The starting design is a 124-residue nanobody, modelled against an intracellular proteinase inhibitor BsuPI domain-containing protein from Halobacteria. Every structure and outcome here is computed, and none comes from a binding experiment.

Target sequence, possibly one domain of the full protein: MTLESDVTATPGDGNVEFELTVRNPGDDPVDVTFRSGLKADFAVLEDDREIWRASDGRMFTQALQSETFESDSERAYSGGWPDPTPGYYTVVATLDIMEADVEARTDFSV

Starting nanobody: EVQVVESGGGLVQPGGSLRLSCAASGFSSDLIVLAMAWYRQAPGNQHERVAIIDSAGDTIYRDSVKGRFTISRDNAKNTGYLQMNSLKSEDTAVYYCATFVTRRSRPNKYKNYWGQGTQVTVSS

Numbering runs sequentially along each chain, not by an antibody scheme. From the binder's CDR2 loop, I52, D54 and I60 gather around target L64. Binder A35 in CDR1 and F100 in CDR3 rest against target M98, while binder L34 and Y110 meet target R35. The framework takes part too: its R49 hydrogen-bonds to target T33 and S66 and forms a salt bridge with target E99.

Each variant is built on the best design so far, called the parent, and compared with it.

## Variant 1: I52L/I60P

What happens when two CDR2 isoleucines become leucine and proline?

Result: I52L/I60P makes the modelled interaction far weaker. In the parent, both isoleucines lie against target L64, and binder I60 also touches target S66. The variant has no reliable placement. Proline may distort the backbone, but its effect cannot be separated from the leucine's.

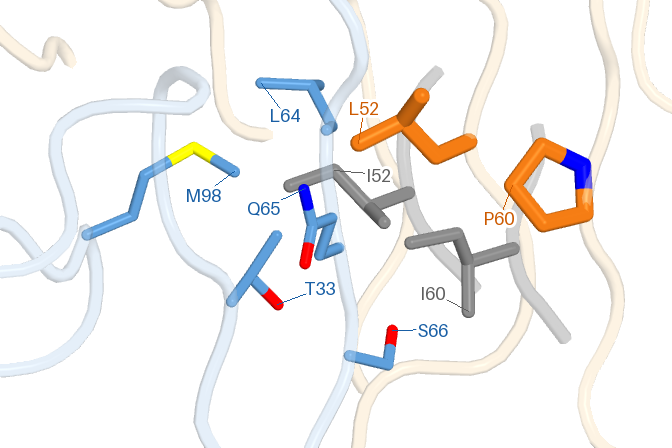
I52L/I60P near target T33, L64, Q65, S66 and M98, with old side chains gray, new ones orange and target residues blue. Throughout, dashed lines are the polar contacts of just the one model drawn; only those that persist from model to model count as bonds in the text.

## Variant 2: L34Q

How does a polar glutamine compare with leucine in CDR1?

Result: The predicted effect of L34Q is positive, and this becomes the parent. Leucine packs against target R35, whereas glutamine only grazes it. Elsewhere, binder I52, D58 and I60 gain contacts with target T33, L64 and Q65, respectively. Binder Y39 lets go of target E99, and binder R62 loses its salt bridge to target D31. The benefit may come from this wider resettling.

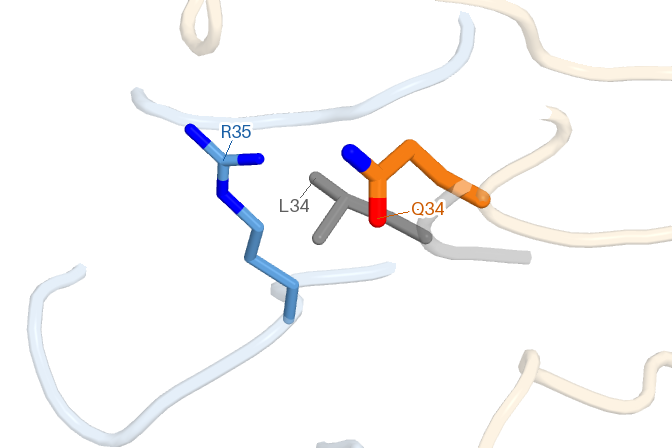
L34Q beside target R35.

## Variant 3: I60E/K109Y

What if CDR2 gains a negative charge while CDR3 gives up a positive one?

Result: With I60E/K109Y, the modelled interaction gets much weaker. The parent's I60 covers target L64, Q65 and S66, and its K109 forms a salt bridge with target D101. No trustworthy pose emerges for the variant. Placing a charge against leucine and removing an ion pair could each be costly.

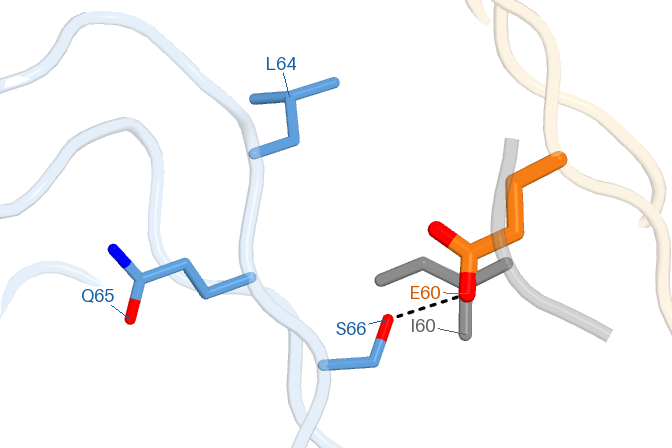
I60E with target L64, Q65 and S66.

## Variant 4: D54E

Does the length of this acidic CDR2 side chain matter?

Result: D54E has a negative predicted effect. Aspartate and glutamate both touch target L64, so the contacts alone do not explain the drop. The extra methylene keeps a charge beside a hydrophobic residue and may position it less comfortably.

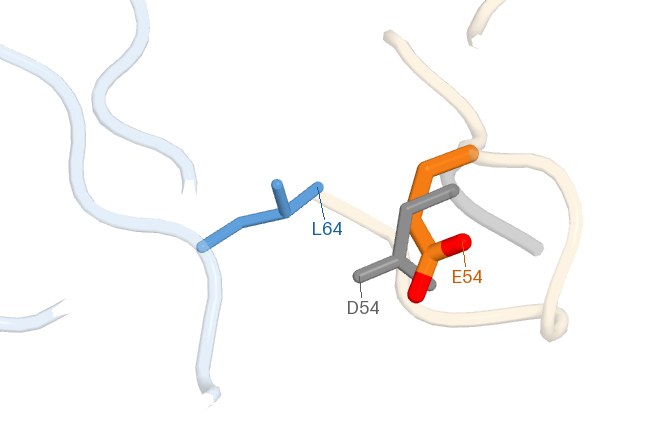
D54E next to target L64.

## Variant 5: D58L/N108K/N112I

What comes of a leucine in CDR2 combined with replacements for two CDR3 asparagines?

Result: The modelled interaction gets stronger with D58L/N108K/N112I, and all three carry forward. Binder position 58 stays against target L64. Position 108 trades a hydrogen bond to target R35 for a salt bridge with target D96. Position 112 gives up a hydrogen bond to the backbone of target E99 and packs against that residue instead. Target R35 also loses a hydrogen bond to the backbone of binder P107 and gains one to binder Q34. The new ion pair plausibly helps, though no single substitution can take the credit.

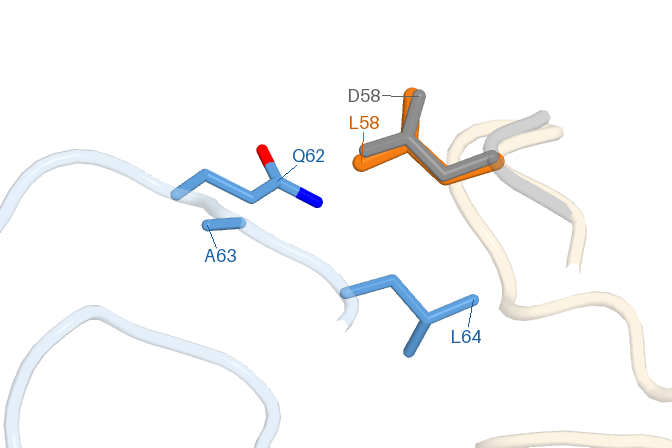
D58L alongside target Q62, A63 and L64.

## Variant 6: I112T

How does threonine fare in place of the new CDR3 isoleucine?

Result: The predicted effect of I112T is strongly negative. Isoleucine leans on target E99, and with threonine the binder cannot be placed confidently. Both side chains branch at the beta carbon, which suggests that isoleucine's larger nonpolar surface is what counts. Even a glutamate offers methylene groups to pack against.

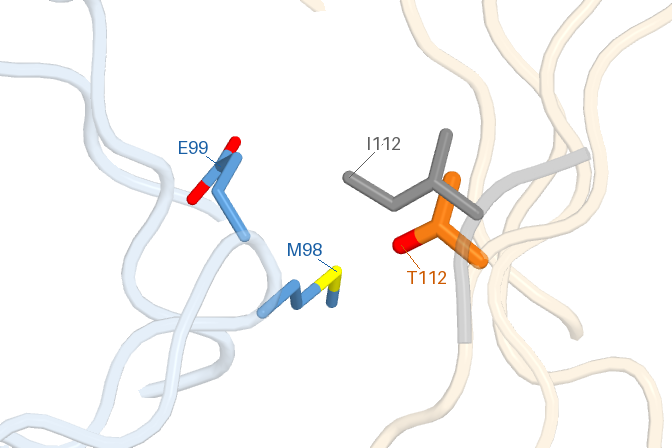
I112T near target M98 and E99.

## Variant 7: D54V

What does a small hydrophobic residue do at position 54 of CDR2?

Result: D54V strengthens the modelled interaction and gives the next parent. Valine touches target L64 as aspartate does, but an uncharged, nonpolar group is probably a better neighbour for leucine. The framework contacts also shift. Binder Y39 and Q46 now touch target M1 and P29, respectively, and target D28 hydrogen-bonds to the backbone of binder H47 in place of binder Q46.

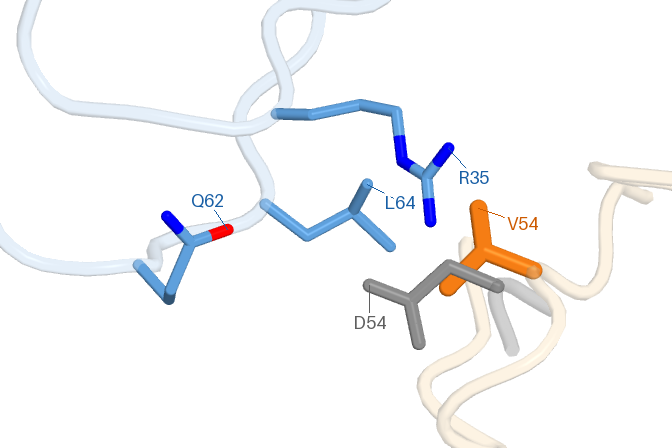
D54V with target R35, Q62 and L64.

## Variant 8: L58I

Are leucine and isoleucine interchangeable at this CDR2 position?

Result: L58I leaves the modelled interaction far weaker. Either isomer reaches target L64, but the variant loses the salt bridge from binder K108 to target D96. Binder Y39 also leaves target M1, and binder I60 leaves target Q65. Branching closer to the backbone may nudge the whole nanobody out of position.

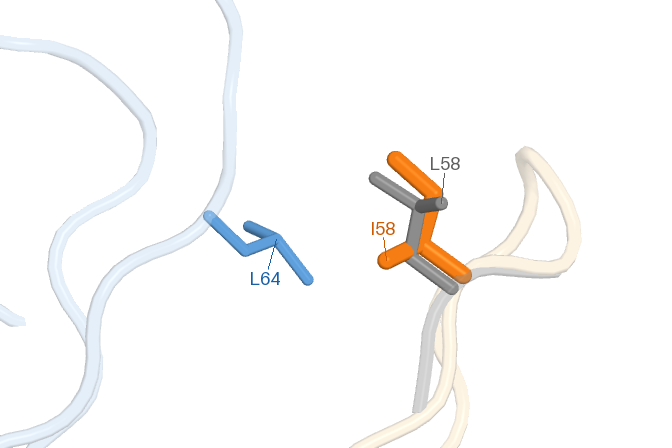
L58I beside target L64.

## Variant 9: I60L/K108Y

What follows from a leucine in CDR2 and a tyrosine in CDR3?

Result: I60L/K108Y has a large negative predicted effect. Leucine keeps the contacts with target L64, Q65 and S66. Tyrosine cannot reproduce lysine's salt bridge to target D96 and only brushes target R35. The hydrogen bond from the backbone of binder H47 to target D28 disappears too. The lost ion pair is a reasonable suspect, although both substitutions may contribute.

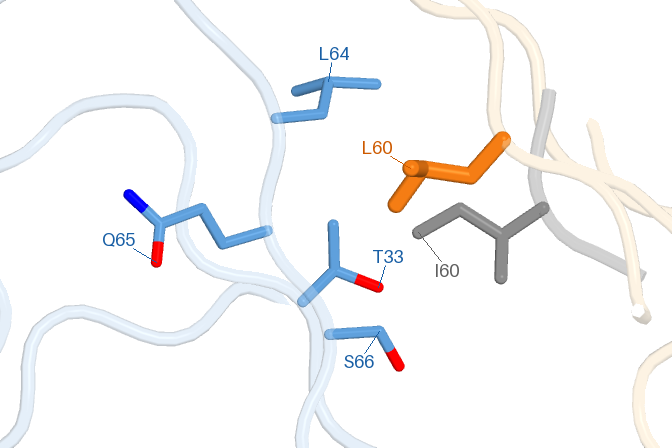
I60L among target T33, L64, Q65 and S66.

## Variant 10: I52T

How does CDR2 respond to a smaller, more polar residue at position 52?

Result: The modelled interaction gets much weaker with I52T. The parent's isoleucine only skims target T33, M98 and E99, yet the variant has no dependable pose. Such light contacts do not explain the loss. Isoleucine may instead support the binder's own surface.

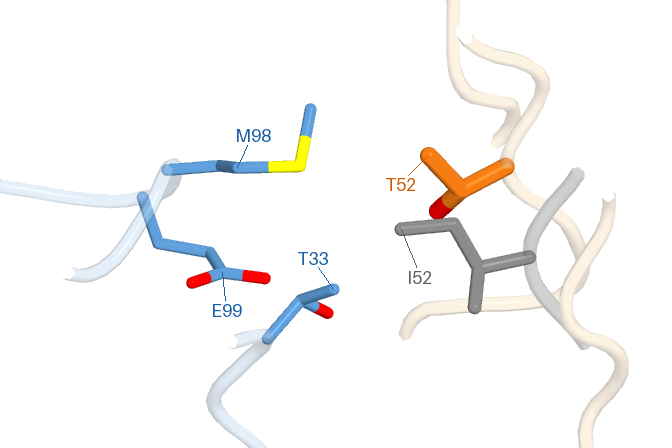
I52T near target T33, M98 and E99.

## Variant 11: I60L

What does leucine at CDR2 position 60 do by itself?

Result: Alone, I60L has a negative predicted effect. It still meets target L64, Q65 and S66, and binder K109 even gains packing against target D101, so the cause may be a subtle mismatch of shape. The drop is smaller than for I60L/K108Y on the same parent, implying that K108Y adds a penalty there.

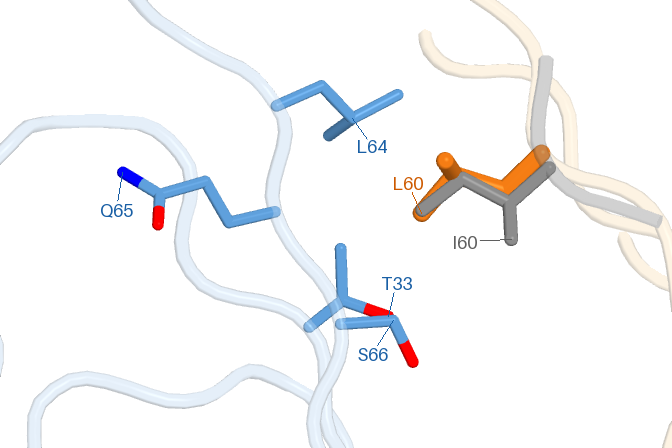
I60L with target T33, L64, Q65 and S66.

## Variant 12: A35M

What happens when a CDR1 alanine grows into a long, flexible methionine?

Result: A35M greatly weakens the modelled interaction. Alanine makes only glancing contact with target M98 in the parent, and the variant finds no convincing position on the target. Light contact need not mean spare room, and methionine probably crowds this spot.

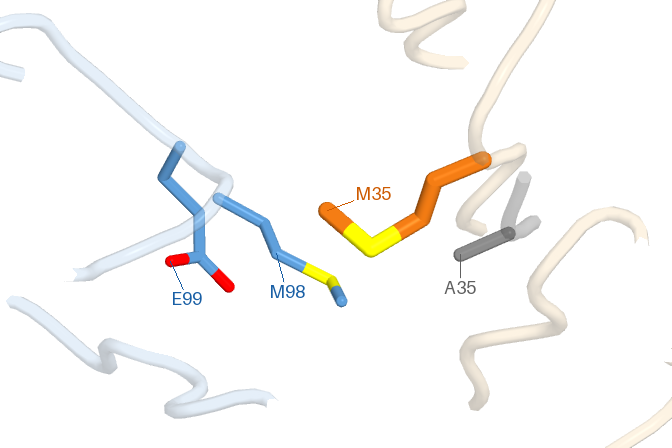
A35M beside target M98 and E99.

## Variant 13: A35L

How does a branched leucine behave at the same position?

Result: For A35L, the predicted effect is also strongly negative. Alanine's faint contact with target M98 again gives way to an uncertain placement. Two differently shaped hydrophobic residues fare alike, pointing to size as the likely limit.

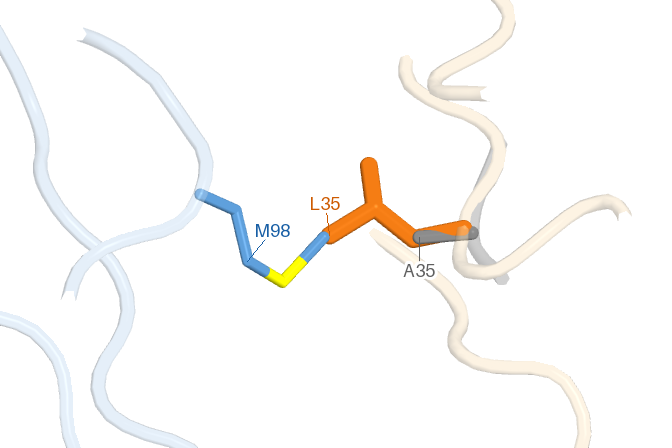
A35L near target M98, with the variant laid onto the parent's pose.

## Variant 14: L58D/Y110F

What if aspartate returns to CDR2 while a CDR3 tyrosine sheds its hydroxyl?

Result: L58D/Y110F makes the modelled interaction stronger, so both substitutions enter the parent. Aspartate touches target L64, as leucine does. Phenylalanine stays against target M98 but lacks tyrosine's hydrogen bond to target R35, which appears dispensable here. No new contact accounts for the gain, and either substitution could be responsible.

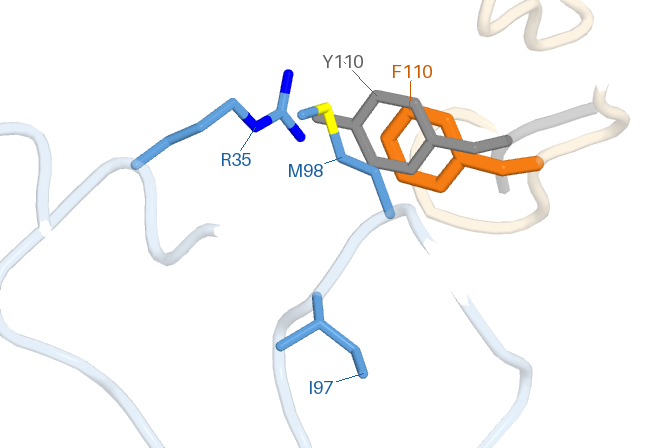
Y110F with target R35, I97 and M98.

## Variant 15: V54F

How does an aromatic ring compare with valine in CDR2?

Result: With V54F, the modelled interaction becomes far weaker. Valine sits against target L64, while the phenylalanine variant cannot be positioned reliably. Since valine outranks aspartate and glutamate falls below it, the site seems to favor a side chain that is both compact and nonpolar.

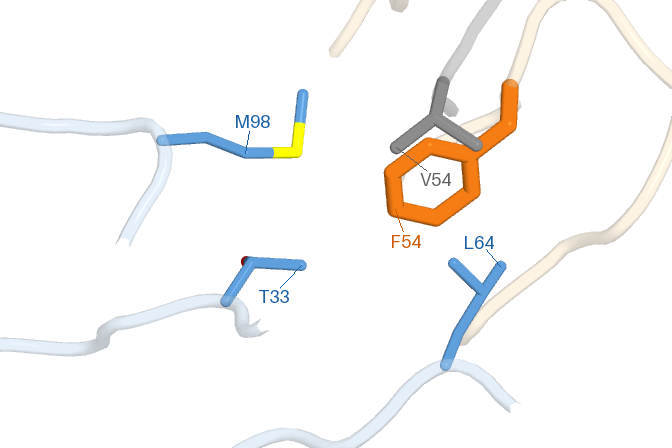
V54F among target T33, L64 and M98.

## Variant 16: I60A

What is the effect of trimming this CDR2 side chain to a methyl group?

Result: The predicted effect of I60A is large and negative. Isoleucine spans target L64, Q65 and S66, and with alanine the complex has no well-defined arrangement. Alanine is probably too short to cover this stretch, while leucine has the size but apparently not the shape.

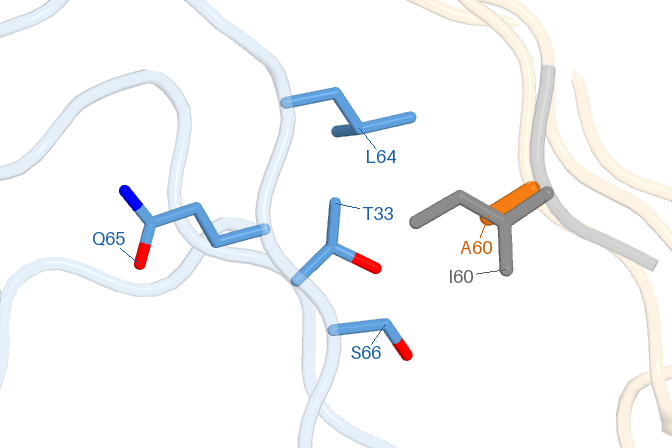
I60A near target T33, L64, Q65 and S66.

## Variant 17: D58Q/F100D

What happens when an acid leaves CDR2 and another appears in CDR3?

Result: D58Q/F100D yields a much weaker modelled interaction. The parent's D58 touches target L64, and its F100 lies against target M98 and E99. The variant's placement is uncertain. Swapping the ring for a negative charge beside target E99 could cost packing and add repulsion, but D58Q is not tested separately.

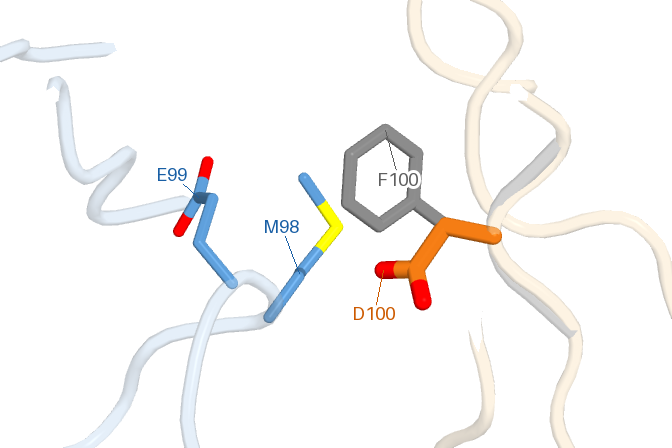
F100D beside target M98 and E99, with the variant superimposed on the parent's pose.

## Variant 18: V54D/I60L/F110Y

How do the starting residues at binder positions 54 and 110 combine with leucine at 60?

Result: V54D/I60L/F110Y has a strongly negative predicted effect. All three positions keep their packing partners. Tyrosine regains its hydrogen bond to target R35, and binder D58 adds one to the backbone of target L64. However, binder Y39 leaves target M1, and binder Q46 and H47 lose their hydrogen bonds to target D27 and D28. The drop fits the earlier preferences for valine at 54 and isoleucine at 60, though each substitution's share is unknown.

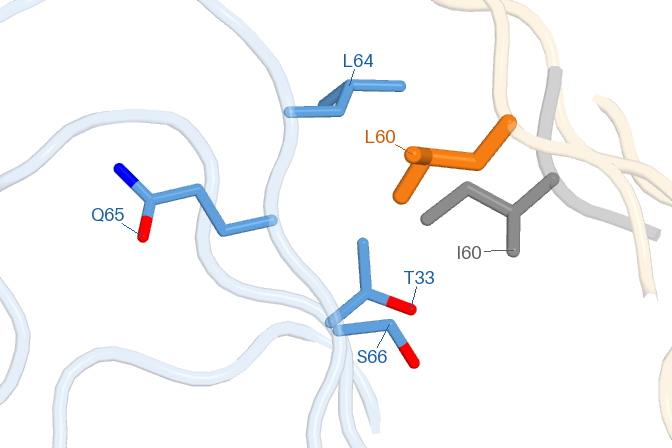
I60L alongside target T33, L64, Q65 and S66.

## The overall picture

The best design is variant 14, which differs from the start by L34Q/D54V/N108K/Y110F/N112I. Its modelled interaction is far stronger than the starting design's, and its interface is predicted with confidence.

Final sequence: EVQVVESGGGLVQPGGSLRLSCAASGFSSDLIVQAMAWYRQAPGNQHERVAIIVSAGDTIYRDSVKGRFTISRDNAKNTGYLQMNSLKSEDTAVYYCATFVTRRSRPKKFKIYWGQGTQVTVSS

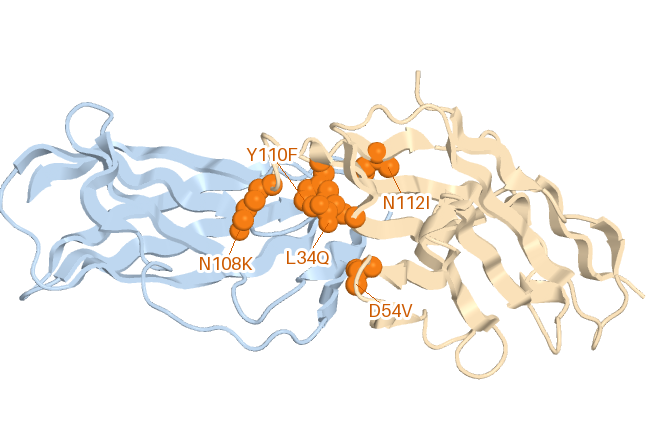
The whole final complex, with the target pale blue, the binder pale orange and side chains that differ from the start as orange spheres.

## What this target wants

Around target L64, the predictions favor closely fitted hydrophobic side chains: a compact valine at binder position 54 and isoleucine at 60, with isoleucine also retained at 52. Binder position 58 holds aspartate or leucine in well-ranked designs, but isoleucine fares poorly there.

Around target M98 and E99, they favor a small alanine at binder position 35 and nonpolar bulk from F100, F110 and I112. The evidence is most direct for 35 and 112, since the aromatic positions change only in combinations.

Polar contacts complete the modelled interface. Binder K108 and K109 pair with target D96 and D101, and binder Q34 hydrogen-bonds to target R35. In the framework, R49 engages target T33, S66 and E99, while binder Y39, Q46 and H47 meet target M1 and the loop from D27 to P29.

The predictions argue against bulky residues at binder positions 35 and 54, threonine at 52 or 112, and reshaping isoleucine 60. They also favor keeping both CDR3 lysines and keeping acidic side chains out of positions 54, 60 and 100.